# Fitting a helical minibinder to a GYD domain protein

A phenylalanine near the end of a short helix is the most distinctive residue of this site on a GYD domain protein from Rhodobacterales. Isoleucines and a glycine share its helix, and acidic residues lie in nearby loops. All structures and binding outcomes described here are computed predictions, and none comes from an assay.

Target sequence: MKITALVTAFSILATTAHAEETTRYMLEGIAEPSTWGAVLANPQDRGANAEALMNAAGCELIDYYFGMFNYKSYVVIQCPKSVDISPIQIIMFGAGTVDTATATPIVTTAEMVDVAKAAQKISGAYGGPSE

Starting 68-residue minibinder: SKEGMIAALEQSARNMREHIARLKREARENERTGLATDAENERLRQRIQRAEDMLALAERVIGRLKAS

The predicted pose of the binder on its target:
């Protein structure tokens, strides 16, 4: 109860400051063959550098994966809608990380429930009241 | 910072110019030797075009940041 009240007060402040619209993206790219050669020659965990880039662009790094047999990288980020993500795509391309830099907006399964509910409301309005 | 973002984008643009130059050298060598297939030549042309498009985007973003 007392701990819940403190969290509620913090959440209220946080929701007014940081609850603004965000978009989650799946960034995808395929590295050039010479880039994979360099990665193999100097193995290192590149996640910290990726996180620094995303933070500098105003985004949060959620996860970073390599496709083990398709030579792709997959980067999940979350950004305020006001943030232009093109600097991220440019820098990743310029570093030789990717040959193609695509960014797909994505949602979680929980978020998809809200999307589906909104679609039900629109569908009812289009076809008339469900009552 | 704005200055730090400009520096990072400029480094990326330099890397892209070097990459494009390497790809164009490869394309000229393929023309000279005739050893690459039509499919290989088409993929290389597409890689060059994507890199040139990304370089153009980088230059526009850099220009807007410097002007602001």

At the start, two binder helices cover target Pro87, Ile90, Ile91, Phe93 and Gly94, while binder Arg47 and Arg50 pair with target Glu32 and Asp99, respectively. Every substitution is in the binder, and each mutant is compared with the parent sequence, meaning the best design so far.

## 1. Arg50→Leu and Ala51→Met

What do two hydrophobic substitutions in helix 2 do? Computed binding goes down. In the parent sequence, Arg50 forms a salt bridge with target Asp99 and Ala51 touches target Phe93, but the mutant cannot be placed reliably. Lost charge pairing or crowding at the ring could be responsible. Neither substitution is kept.

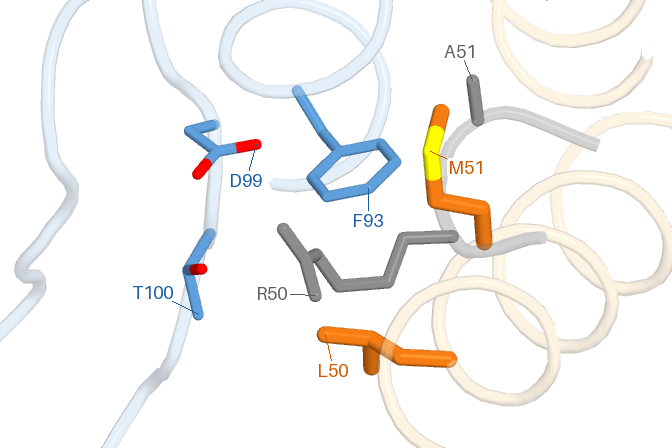
Arg50→Leu and Ala51→Met beside target Phe93, Asp99 and Thr100, with old side chains gray, new ones orange and target residues blue. In every panel, a dashed line is a polar contact in that particular model; the text follows the consensus of the predictions, so the two can differ.

## 2. Leu44→Val and Arg50→Tyr

How does helix 2 fare with a valine and a tyrosine? The pair is predicted to improve binding and is carried forward. Tyr50 trades the salt bridge for packing against target Phe93, Asp99, Thr100 and Ala101, plus a hydrogen bond to the Ala101 backbone. Binder Leu57 also reaches target Ser86. Position 44 makes no lasting contact either way, so the tyrosine is the likelier contributor.

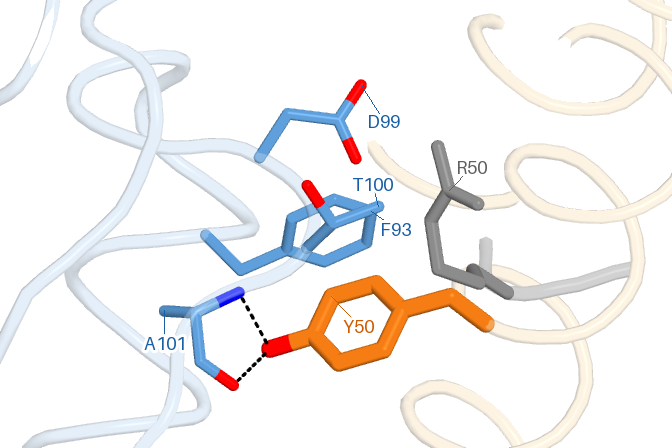
Arg50→Tyr with target Phe93, Asp99, Thr100 and Ala101.

## 3. His19→Phe and Tyr50→Arg

What if arginine returns while helix 1 gains a phenylalanine? This is predicted to be deleterious, and the parent sequence stands. Phe19 touches target Phe93 as histidine does. Arg50 recovers its bridge to target Asp99 but gives up the tyrosine's packing and hydrogen bond, and binder Leu57 leaves target Ser86. This loop seems to suit tyrosine better than arginine.

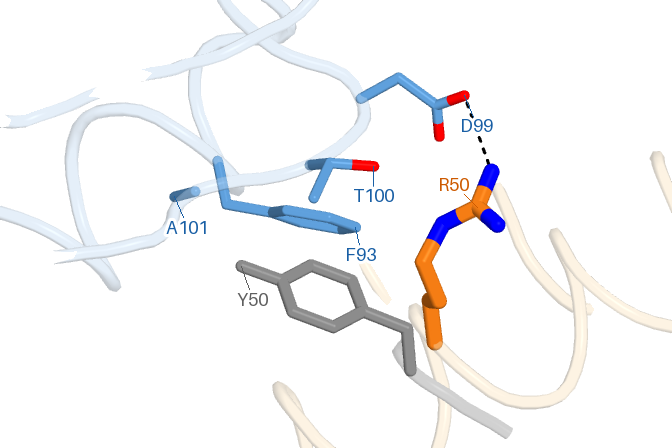
Tyr50→Arg with target Phe93, Asp99, Thr100 and Ala101.

## 4. His19→Lys

What does lysine alone do at this helix 1 position? It is expected to enhance affinity and joins the parent sequence. Lys19 keeps histidine's contact with target Phe93 and adds salt bridges to target Glu32 and Asp99. Its hydrocarbon stem can plausibly lie along the ring while its charged tip reaches the acids.

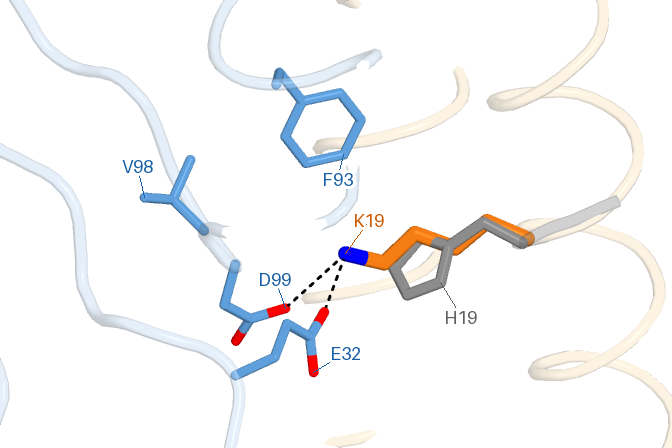
His19→Lys among target Glu32, Phe93, Val98 and Asp99.

## 5. Met16→Ile and Leu57→Trp

What follows from a branched residue in helix 1 and a large ring in helix 2? Computed binding goes up, and both are retained. Ile16 stays against target Phe93 and Gly94 but drops methionine's contact with Ile90. Trp57 covers target Gln89 in addition to Ser86 and Ile90. Binder Asn15 now touches target Gly94, while binder Met54 leaves target Gln89. Either isoleucine's rigidity or tryptophan's breadth could explain the gain.

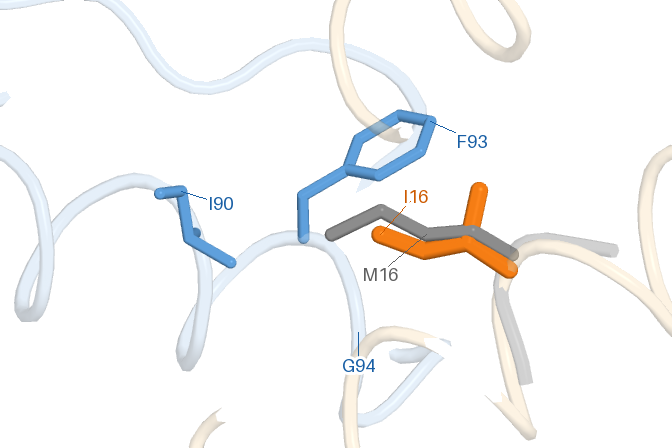
Met16→Ile beside target Ile90, Phe93 and Gly94.

## 6. Ile16→Leu and Arg64→Lys

Do two conservative substitutions matter? They are predicted to impair binding severely and are discarded. In the parent sequence, Ile16 rests on target Phe93 and Gly94, and Arg64, late in helix 2, pairs with target Asp84. The mutant has no dependable binding mode. Because hydrophobicity and charge are preserved, side-chain shape or reach may be the cause.

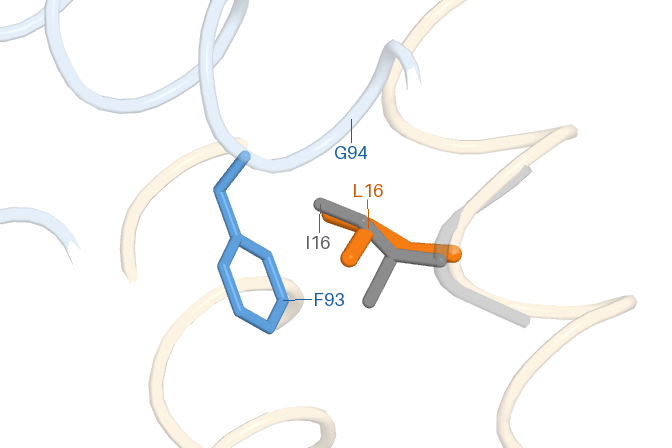
Ile16→Leu beside target Phe93 and Gly94.

## 7. Lys19→Met and Val61→Tyr

What happens when helix 1 loses a charge and helix 2 gains a ring? The result is predicted to be neutral, so the parent sequence stays. Met19 still touches target Phe93 but cannot bridge to Glu32 or Asp99, and binder Arg47 loses a bridge to target Asp99. Tyr61 keeps valine's contact with target Pro87, exchanges Ile90 for Ser86 and Asp84, and hydrogen-bonds to that aspartate. Binder Ser12 and Met54 also add contacts, so gains and losses may cancel.

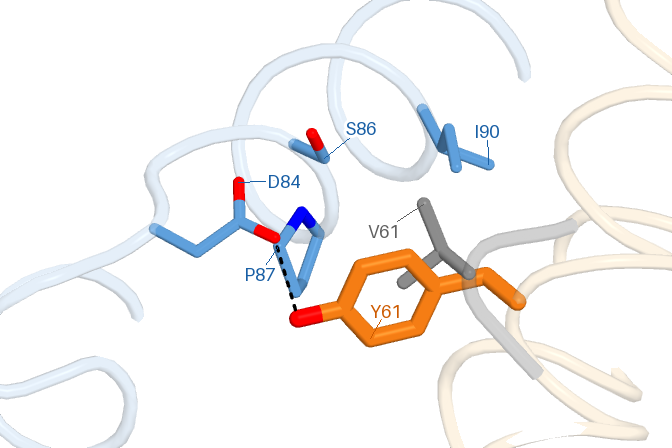
Val61→Tyr with target Asp84, Ser86, Pro87 and Ile90.

## 8. Met5→Gln and Ile16→Arg

How do polar side chains fare along helix 1? Computed binding drops steeply, and neither is kept. Met5 normally lies against target Ala57 and Pro87, and Ile16 against target Phe93 and Gly94, but the mutant's placement is uncertain. Burying polar groups on these nonpolar patches is probably costly.

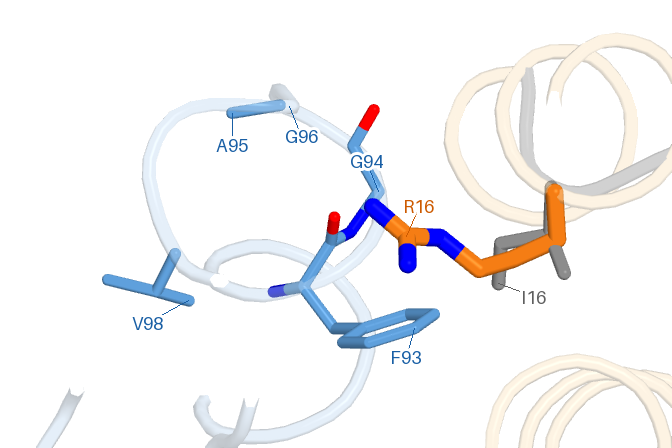
Ile16→Arg, overlaid on the parent's pose, near target Phe93, Gly94, Ala95, Gly96 and Val98.

## 9. Trp57→Phe and Arg64→Ala

What is the effect of shrinking two helix 2 side chains? It is expected to reduce affinity, leaving the parent sequence unchanged. Phe57 touches target Ser86 and Ile90 but misses Gln89, and Ala64 forfeits the salt bridge to target Asp84. Either loss could outweigh binder Ser12's new contact with target Ile90.

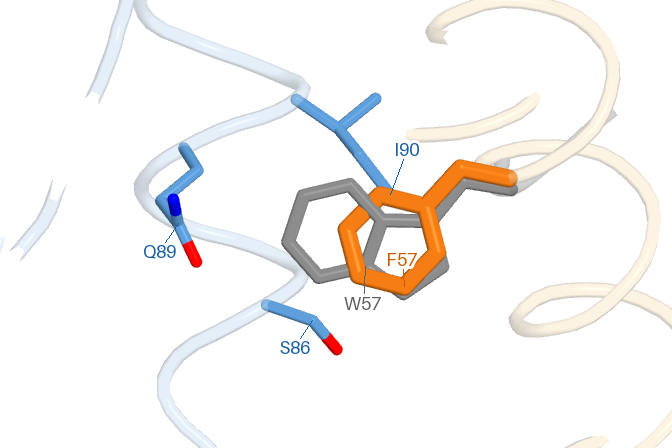
Trp57→Phe beside target Ser86, Gln89 and Ile90.

## 10. Arg47→Tyr and Leu65→Met

What comes of another tyrosine in helix 2, with a methionine near its end? The pair is predicted to be beneficial and enters the parent sequence. Tyr47 replaces a salt bridge to target Asp99 with a hydrogen bond to its backbone, still packs against it, and reaches target Phe93. Position 65 has no steady contact before or after.

Binder Met5 gains target Ala56, and binder Ser12 meets target Ile90 and hydrogen-bonds to its backbone. These additions appear to compensate for binder Lys19 also losing its bridge to target Asp99.

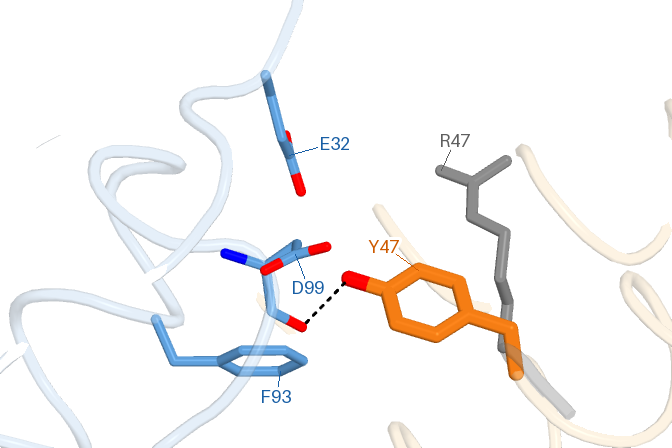
Arg47→Tyr with target Glu32, Phe93 and Asp99.

## 11. Arg22→Leu and Tyr50→Trp

How does a bigger ring at position 50 combine with a leucine in helix 1? The mutant is predicted to be strongly deleterious and is set aside. Arg22 only grazes target Glu32, and Leu22 makes no lasting contact. Trp50 still meets target Phe93 and Thr100, but its backbone hydrogen bond moves from Ala101 to Asp99. These modest changes do not explain so large an effect.

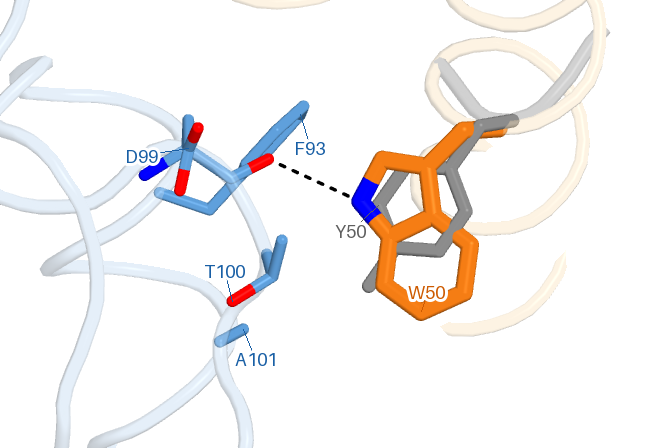
Tyr50→Trp with target Phe93, Asp99, Thr100 and Ala101.

## 12. Lys19→Asn and Met54→Asn

What does an asparagine in each helix do? Computed binding falls sharply, and both are dropped. Asn19 and Asn54 hydrogen-bond to the target backbone at Ala95 and Gly94, respectively. Gone are Lys19's contacts with target Glu32 and Phe93 and Met54's with target Ile90, Phe93 and Ala101. Binder Ser12 and Asn15 lose contacts too. The new hydrogen bonds seem a poor exchange for hydrophobic packing and a salt bridge.

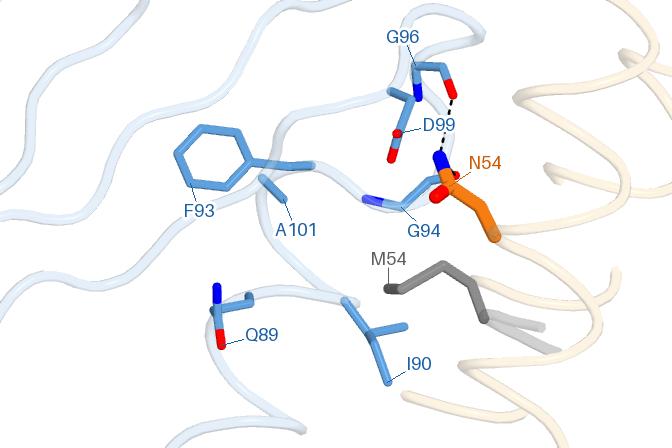
Met54→Asn near target Ile90, Phe93, Gly94 and Ala101.

## 13. Tyr50→Trp and Trp57→Ser

What if helix 2 carries its tryptophan at 50 instead of 57? This is expected to reduce affinity greatly, so the parent sequence remains. Trp50 touches target Phe93 and Thr100 without tyrosine's bond to Ala101. Ser57 loses target Gln89 and only brushes Ser86 and Ile90. Binder Lys19 gains a hydrogen bond to the target Phe93 backbone, but binder Met5 and Met54 lose packing. Both Trp50 mutants fare badly, which casts suspicion on that residue without isolating it.

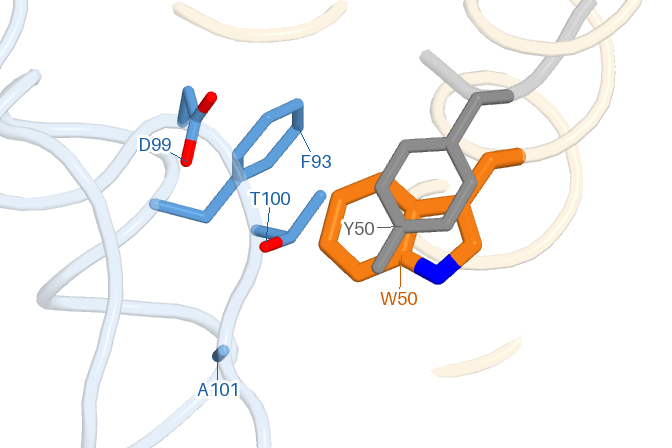
Tyr50→Trp beside target Phe93, Asp99, Thr100 and Ala101.

## 14. Leu9→Phe and Lys19→Phe

How does helix 1 respond to two phenylalanines? They are predicted to impair binding greatly and are not retained. In the parent sequence, Leu9 sits among target Pro87, Ile90 and Ile91, while Lys19 pairs with target Glu32 and touches Phe93. No trustworthy complex emerges for the mutant, perhaps through crowding or the lost charge.

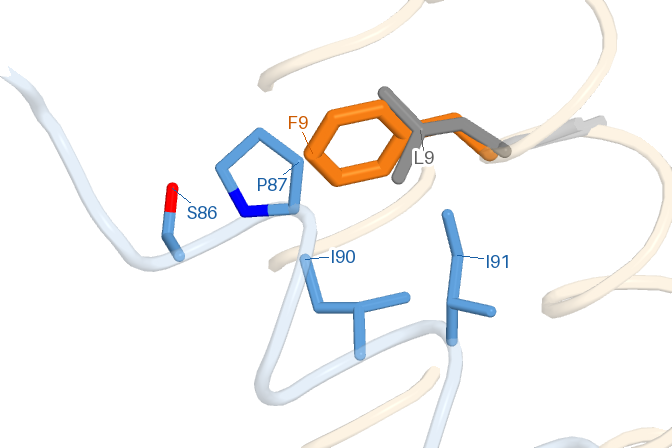
Leu9→Phe, overlaid on the parent's pose, with target Ser86, Pro87, Ile90 and Ile91.

## 15. Ser12→Ile and Tyr47→Glu

What about an isoleucine in helix 1 and an acid in helix 2? Computed binding goes far down, and the parent sequence is kept. The mutant cannot be positioned with confidence. Isoleucine lacks the hydroxyl with which Ser12 can bond to the target Ile90 backbone, and it needs more room. Glutamate removes Tyr47's ring from target Phe93 and may repel target Asp99. Either could account for the result.

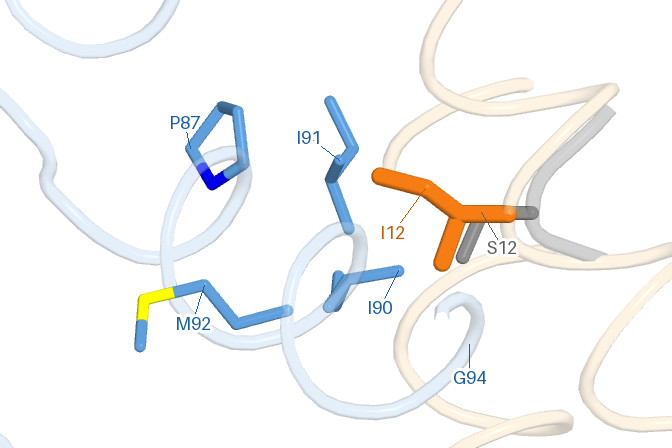
Ser12→Ile, overlaid on the parent's pose, near target Pro87, Ile90, Ile91 and Gly94.

## 16. Leu9→Phe

What does this phenylalanine do by itself? It is predicted to be strongly deleterious and is rejected. Leucine fits against target Pro87, Ile90 and Ile91, whereas the mutant has no reliable placement, suggesting that the ring is too bulky. This substitution alone could therefore account for mutant 14.

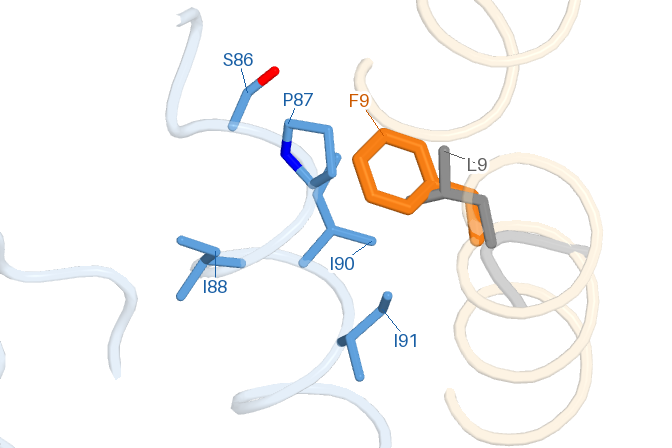
Leu9→Phe, overlaid on the parent's pose, with target Ser86, Pro87, Ile88, Ile90 and Ile91.

## The resulting design

The best design overall carries Met16→Ile, His19→Lys, Leu44→Val, Arg47→Tyr, Arg50→Tyr, Leu57→Trp and Leu65→Met. Its computed binding is far better than the starting design's, and its interface is predicted with confidence.

Final sequence: SKEGMIAALEQSARNIREKIARLKREARENERTGLATDAENERVRQYIQYAEDMLAWAERVIGRMKAS

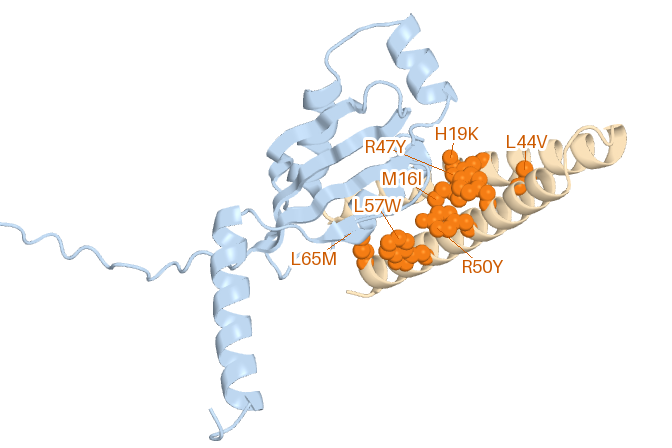
The whole final complex, with the target pale blue, the binder pale orange and side chains that differ from the start as orange spheres.

## What this target wants from a binder

The predictions favor a closely fitted hydrophobic core around target Ile90 and Phe93. Binder helix 1 supplies aliphatic Met5, Leu9 and Ile16, with a small, hydrogen-bonding Ser12. Helix 2 supplies Met54, Ala58 and Val61, while the broad ring of Trp57 spans target Ser86, Gln89 and Ile90.

At the edges, they favor tyrosines at binder positions 47 and 50, which both pack against target Phe93 and hydrogen-bond to the neighboring loop's backbone. Long, positively charged side chains at binder positions 19 and 64 meet target Glu32 and Asp84.

The clearest thing to avoid is phenylalanine at binder position 9. The predictions also disfavor mutants with polar residues at 5, 16 or 54, leucine at 16, isoleucine at 12, glutamate at 47, tryptophan at 50 or smaller residues at 57. Only His19→Lys and Leu9→Phe are tested alone, so the other preferences are inferred from paired substitutions and modelled contacts.